Researcher: A histidine juts from a helix at the site on our target, a fungal signal transduction histidine kinase.

The target sequence is: MPSTPSPPPSPPFDEERELSTPNSDLIDHETFDQLLEMDDDDEHDFSKSIVLNYFEQAETTFGSMDKALEDRDLNELSKLGHFLKGSSAAIGLTKVKASCEKMQHFGNMTDETGKNTISEEDALTKISTLLEKVKDEYKEAETYLKNFYAERDNS

The starting minibinder, 94 residues long, is: GKPLHLRRANKYVLITADEDEKGTILFNIFVKKKKGSKEELIENVKEAVSKIKGLPKKIKEAIIKRVEELIKEEDEDSDVFSETILLEELLKAQ

Modelled complex:
Amino acid sequence: MPSTPSPPPSPPFDEERELSTPNSDLIDHETFDQLLEMDDDDEHDFSKSIVLNYFEQAETTFGSMDKALEDRDLNELSKLGHFLKGSSAAIGLTKVKASCEKMQHFGNMTDETGKNTISEEDALTKISTLLEKVKDEYKEAETYLKNFYAERDNS
Amino acid sequence: GKPLHLRRANKYVLITADEDEKGTILFNIFVKKKKGSKEELIENVKEAVSKIKGLPKKIKEAIIKRVEELIKEEDEDSDVFSETILLEELLKAQ
Repeated sequence: MPSTPSPPPSPPFDEERELSTPNSDLIDHETFDQLLEMDDDDEHDFSKSIVLNYFEQAETTFGSMDKALEDRDLNELSKLGHFLKGSSAAIGLTKVKASCEKMQHFGNMTDETGKNTISEEDALTKISTLLEKVKDEYKEAETYLKNFYAERDNS
Repeated sequence: GKPLHLRRANKYVLITADEDEKGTILFNIFVKKKKGSKEELIENVKEAVSKIKGLPKKIKEAIIKRVEELIKEEDEDSDVFSETILLEELLKAQ
């Protein structure tokens, strides 16, 4: 009950605030807020269009990554990883960006830091696990952003 | 030096660049669609791009030329003109 409006006290209040400002590691709010600053008074504006285009690009890219993995095409996986890393960075999806960078490294047959060479089989195995992880990270970000714009439609 | 890591925006355009460890540079270019004259949009984008610090003039000119092409493509399905392009492809398309 006590979801109270008590500004000076800070106890359980902070925990809910943490949930409502979900995962600063999920979304880089400085980056995302810069997109919002480009919006006009239209609620179907620039930032929403970029995010909706990103959802389509990400879904297509994950499909292409699935295909490239089946084909054991590490070079294509690295290219797709760099592509989605850049798109994710543009809107501030920190976790997806970081996972896409690892995808790029494994596709180049290096470890996740890019510093040490790994075998083709190790790279493919690591990418198989990573692709499931990044899809989950994407779904979390997608849910957050969809809810964000649904709230804007009500204001 | 230091890998290129650029983000520049105004009311009309967002441009990002990301350089990886191999020196591969990937640009994301987003141009806001605006009702009215395409010529005015192009001029506003040219001004915004010309002011970007930290990019060589040759690259700025290539970006402007590519943005002009994007605006002329008349994509009616989106509120934004957008492209993701490698630097080497961007320079080759001049």

Modeller: Every structure and binding effect here is computed, not measured. The binder lays a four-stranded sheet across the target's helices, from that histidine, H82, to M38 and F46.

Researcher: Does Y12N tend to improve or spoil binding?

Modeller: Neither, by prediction, so the starting design remains our reference, the best so far. Binder Y12, in a loop, has no stable target contact, and asparagine only grazes target M38. Binder F30 loses contact with target F46 at no evident cost.

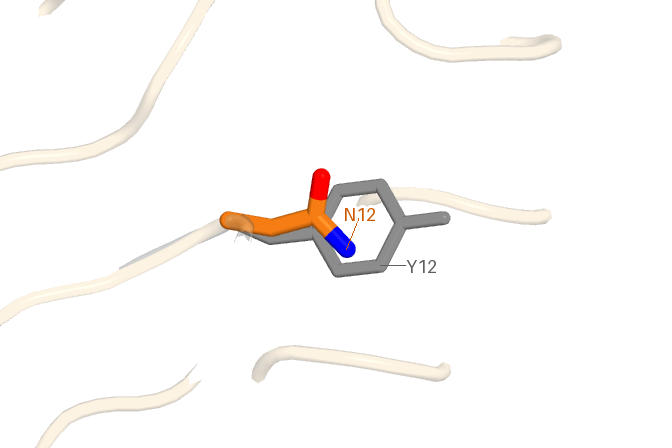
Y12N, old side chain gray and new orange, with no target residue (blue in close-ups) near enough to draw. The close-ups each come from a single predicted structure, whose polar contacts are dashed; the text goes by what most predictions agree on, which may be fewer bonds.

Researcher: If we swap in R7F+L14V, does the binder hold on any differently?

Modeller: Yes, its predicted hold is far weaker. On the binder's first strand, R7 hydrogen-bonds to target Q34 and the backbone of T31 and A90; phenylalanine merely brushes Q34 and A90. On the second, valine 14 still meets target M38. The lost bonds are a plausible cause, but neither mutation is isolated.

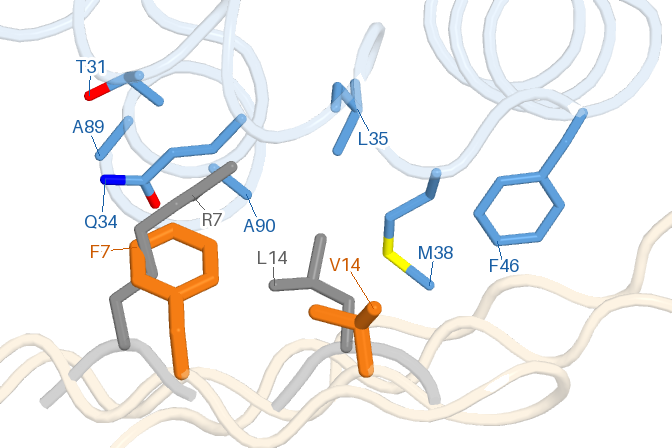
R7F+L14V with target T31, Q34, M38 and A90.

Researcher: Is D20E favourable or unfavourable?

Modeller: Strongly unfavourable, as modelled. Binder D20, on the second strand, rests against target H82 and hydrogen-bonds to Q104. With glutamate, no reliable binding arrangement emerges. The charge is unchanged, so the extra length probably fits poorly.

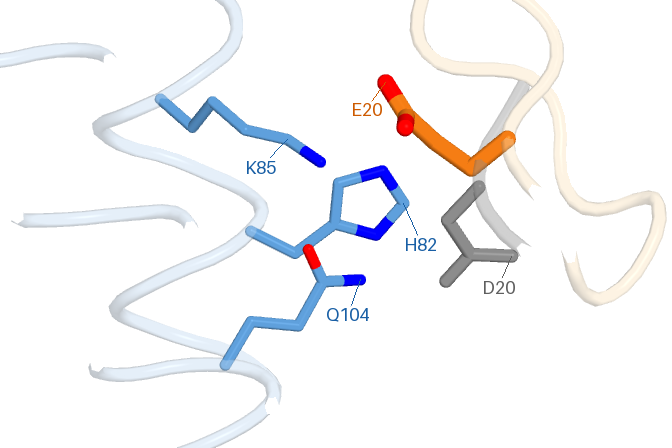
D20E with target H82, K85 and Q104.

Researcher: Does A9R help or spoil binding?

Modeller: It is predicted to help, and becomes the reference. The binder's first-strand alanine touches only target M38. Arginine keeps that contact, lies along Q34 and reaches E37 for a salt bridge, suggesting that length and positive charge suit this spot. Binder N28 also gains contact with target A90, and binder V80 with target I50.

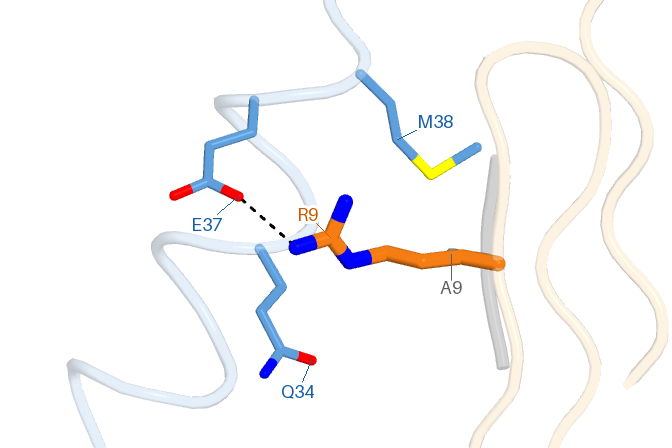
A9R with target Q34, E37 and M38.

Researcher: Does N28P+V80A change the hold?

Modeller: Yes, the computed hold is much poorer, and the binder's placement becomes uncertain. Its third-strand N28 normally hydrogen-bonds to target G86's backbone and touches A90, while its fourth-strand V80 nestles against target F46, S49 and I50. Proline could disrupt the strand, alanine could leave a hydrophobic gap, or both.

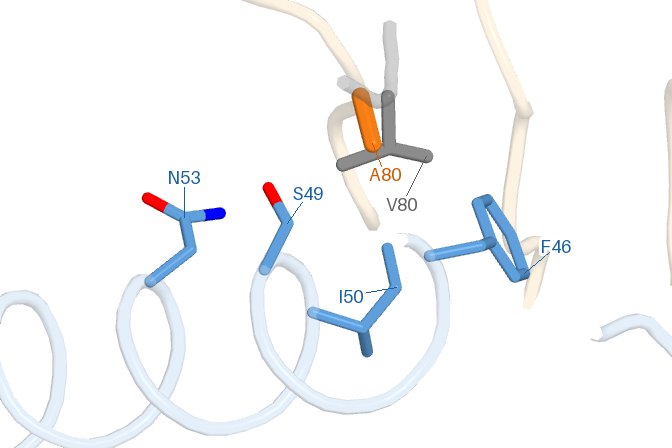
V80A with target F46, S49 and I50.

Researcher: Is T24N+S82Q favourable for binding?

Modeller: Favourable in the prediction, and both mutations join the reference. On the binder's fourth strand, S82 hardly reaches target N53, whereas the longer glutamine lies against it and forms a hydrogen bond. Third-strand position 24 eases away from target H82, binder D20 loses its bond to Q104, and binder N28 loosens from G86 and A90. Glutamine may outweigh those losses, though its effect is not isolated.

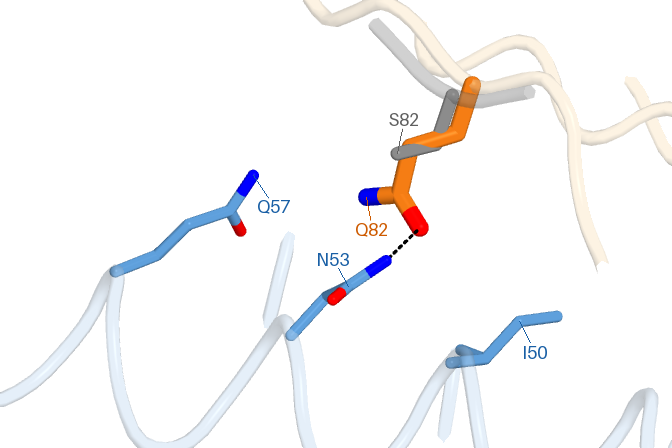
S82Q with target I50, N53 and Q57.

Researcher: Would R8F+N28F tend to improve binding or spoil it?

Modeller: It improves predicted binding, and the pair is carried forward. Binder position 8 has no lasting target contact either way. At 28, asparagine only skims target G86 and S87, while phenylalanine settles onto both and F83. Glycine's missing side chain plausibly leaves room for the ring, although R8F may contribute indirectly. Binder D18 also draws closer to target H82, K85 and G86.

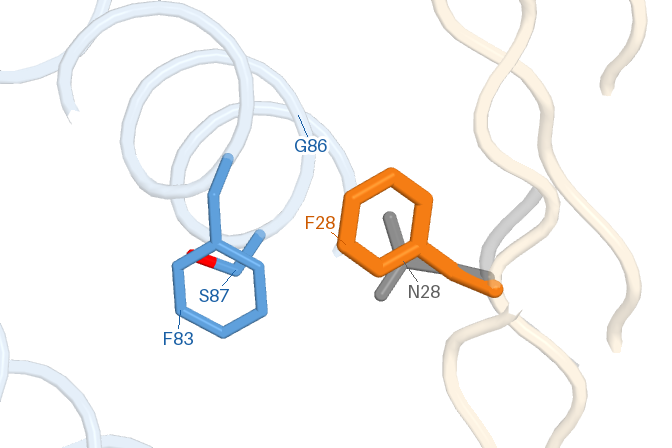
N28F with target F83, G86 and S87.

Researcher: With V13S+D20E, does it hold on differently?

Modeller: Yes, it is expected to hold far less well, with no dependable placement. In the reference, second-strand V13 just brushes target M38, and binder D20 leans on H82. D20E was damaging alone, so it may suffice to explain this.

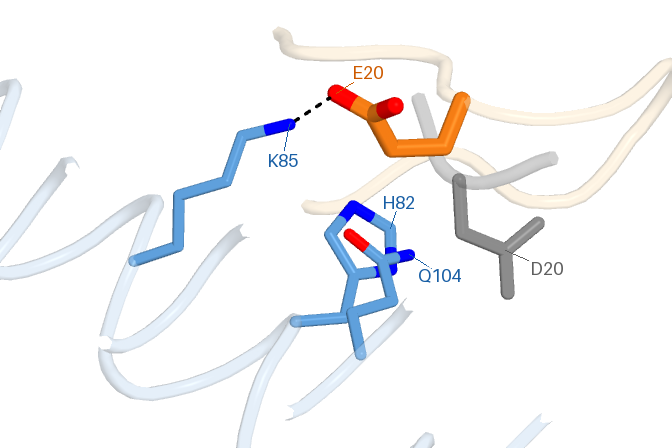
D20E with target H82, K85 and Q104.

Researcher: Is E19L+F30K favourable or unfavourable?

Modeller: Very unfavourable, as computed. The binder's third-strand F30 covers target F46, I50 and A90; lysine finds no stable partner. The binder docks differently, and its second-strand position 19, formerly just reaching target H82 and K85, puts leucine against I50, Y54, S87, A90 and I91, with a backbone hydrogen bond to Q57. That hydrophobic patch apparently takes leucine over a charge.

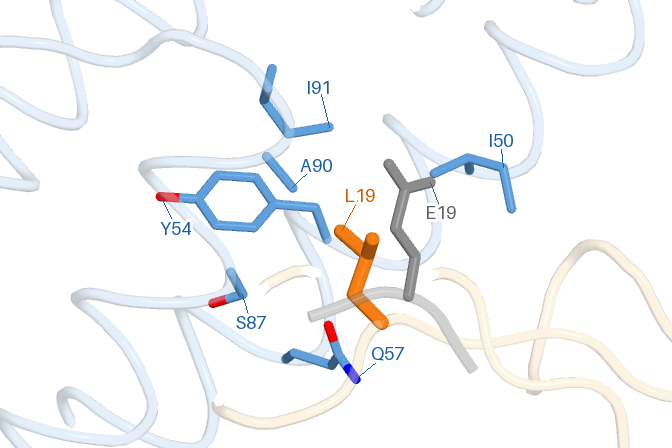
E19L, with the old binder laid onto the new pose, beside target I50, Y54, Q57 and A90.

Researcher: Does K92A improve or spoil binding?

Modeller: Seemingly neither in the prediction, so the reference stands. This position on the binder's third helix has no persistent target contact with either side chain.

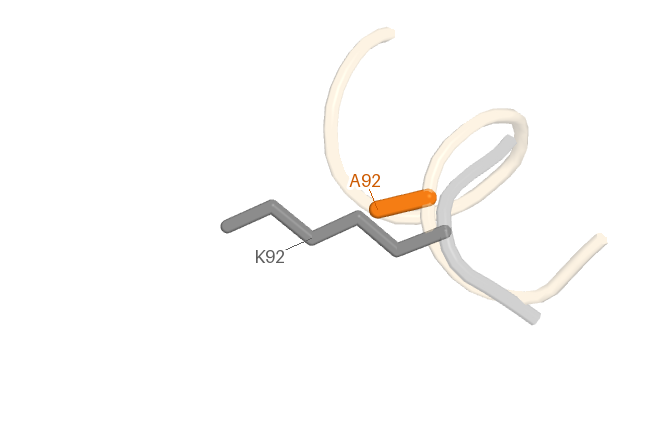
K92A, with no target residue near enough to draw.

Researcher: If we swap in R7I+F28Q, does the hold change?

Modeller: Yes, the modelled hold weakens. Binder position 7 gives up its hydrogen bonds to target Q34 and A90, and the first strand instead pairs with the target's backbone at E15, R17 and L19. Binder Q28 stays on target G86 and S87, hydrogen-bonding to the latter, but loses F83. The new bonds apparently cannot replace what arginine and the ring supply together.

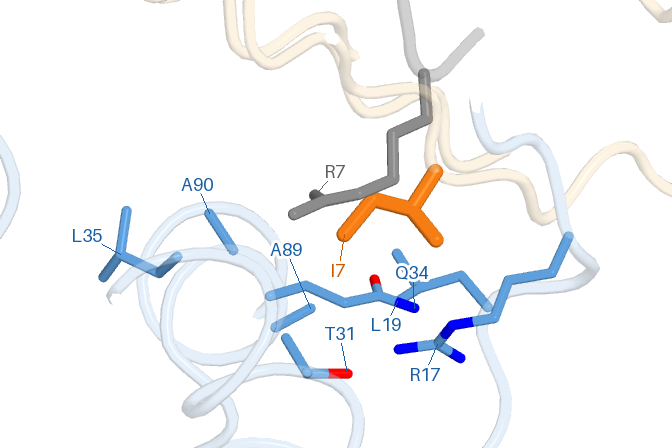
R7I with target R17, L19, Q34 and A90.

Researcher: Does L14Q+D20E count as favourable?

Modeller: No, it is predicted to be highly unfavourable, leaving no trustworthy arrangement. In the reference, binder L14 meets target M38 and binder D20 meets H82. Polar glutamine may suit methionine poorly, but D20E obscures its effect.

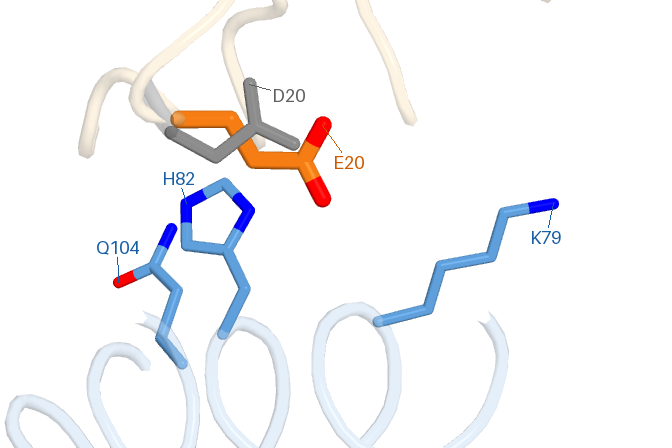
D20E with target K79, H82 and Q104.

Researcher: Does L14V+K32M tend to help or harm binding?

Modeller: It greatly harms computed binding, and the binder cannot be placed with confidence. Its third-strand K32 ordinarily forms a salt bridge with target D40, hydrogen-bonds to M38's backbone and lies against F46. Methionine lacks the charged tip for those polar bonds, while valine shortens the binder's reach toward M38. Either could matter.

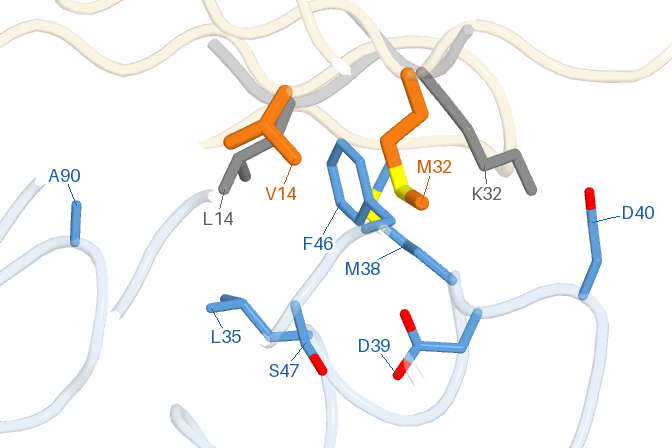
L14V+K32M, laid onto the earlier design's pose, with target M38, D40 and F46.

Researcher: Does the R9A+D79N variant hold on any differently?

Modeller: Not really, by prediction, so the reference stays. Binder A9 keeps target Q34 but loses M38 and the E37 salt bridge. In a binder loop, N79 removes a negative charge beside target D45 and hydrogen-bonds to S49. A loss and a gain may cancel, or both may be small here.

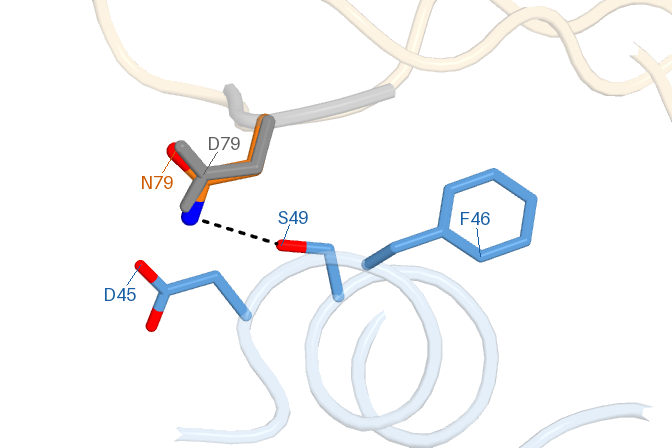
D79N with target D45, F46 and S49.

Researcher: Is K32F+V80S favourable or unfavourable?

Modeller: Heavily unfavourable, as modelled. Binder F32 touches target D45 and F46 but cannot make lysine's bonds to D40 and M38. Binder S80 hydrogen-bonds to target N53 instead of covering F46, S49 and I50. The binder shifts, its R9 losing the E37 bridge and its L14 leaving M38. Both mutations plausibly mismatch their surroundings.

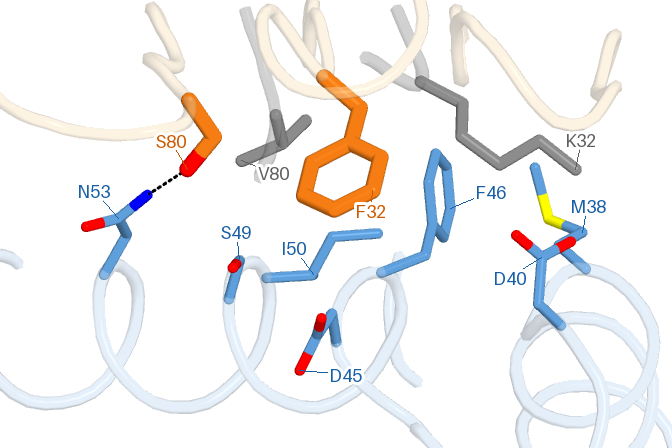
K32F+V80S with target M38, D40, F46, I50 and N53.

Researcher: Would R7N+L26Q improve binding or spoil it?

Modeller: It is expected to spoil it. The shorter binder N7 scarcely reaches target Q34 and loses arginine's hydrogen bonds. On the third strand, L26 spans target H82 and F83, whereas glutamine keeps only F83. Binder R9's salt bridge also disappears. Lost reach and lost hydrophobic contact could both contribute.

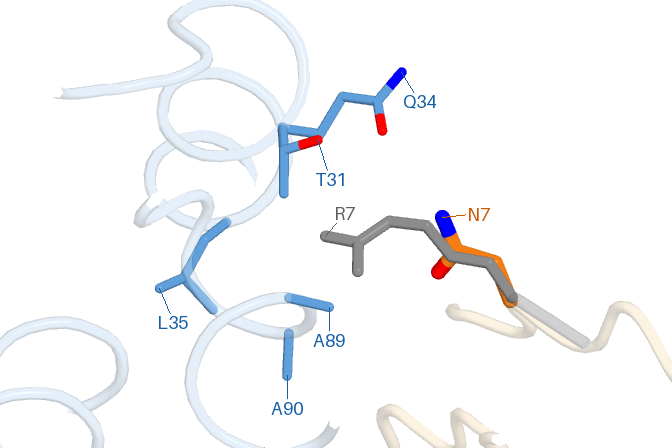
R7N with target T31, Q34 and A90.

Researcher: Which design comes out best overall?

Modeller: The one carrying R8F+A9R+T24N+N28F+S82Q. Its interface is confidently modelled, and its predicted binding is far better than the starting design's.

Its sequence is: GKPLHLRFRNKYVLITADEDEKGNILFFIFVKKKKGSKEELIENVKEAVSKIKGLPKKIKEAIIKRVEELIKEEDEDSDVFQETILLEELLKAQ

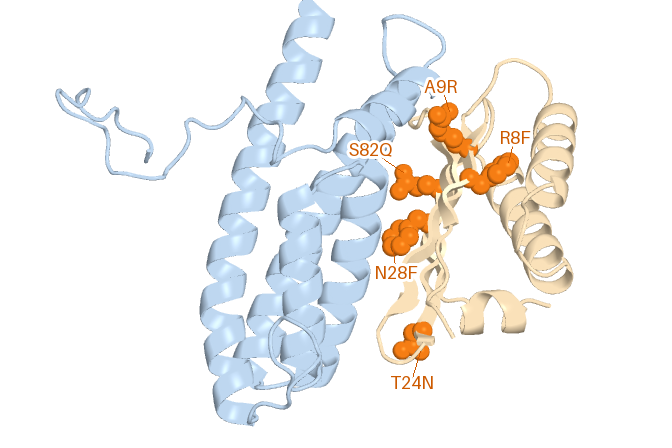
The final complex, target pale blue and binder pale orange, with side chains that differ from the start as orange spheres.

Researcher: What does this target want from a binder?

Modeller: The predictions favor a sheet with a hydrophobic centre: binder L26 and aromatic F28 over target F83 and its neighbours, binder F30 and V80 over target F46 and I50, and binder L14 against target M38.

Around that, they favor polar side chains of suitable reach. Binder R7 bonds to target Q34 and A90, and binder Q82 to target N53. Binder D18, K32 and R9 pair with target K85, D40 and E37 respectively, though R9 is dispensable alongside D79N.

They most clearly disfavor lengthening binder D20 to glutamate beside target H82. On the less direct evidence of paired mutations, they also disfavor replacing binder R7 or K32, putting proline in the third strand, or making the hydrophobic centre smaller or more polar.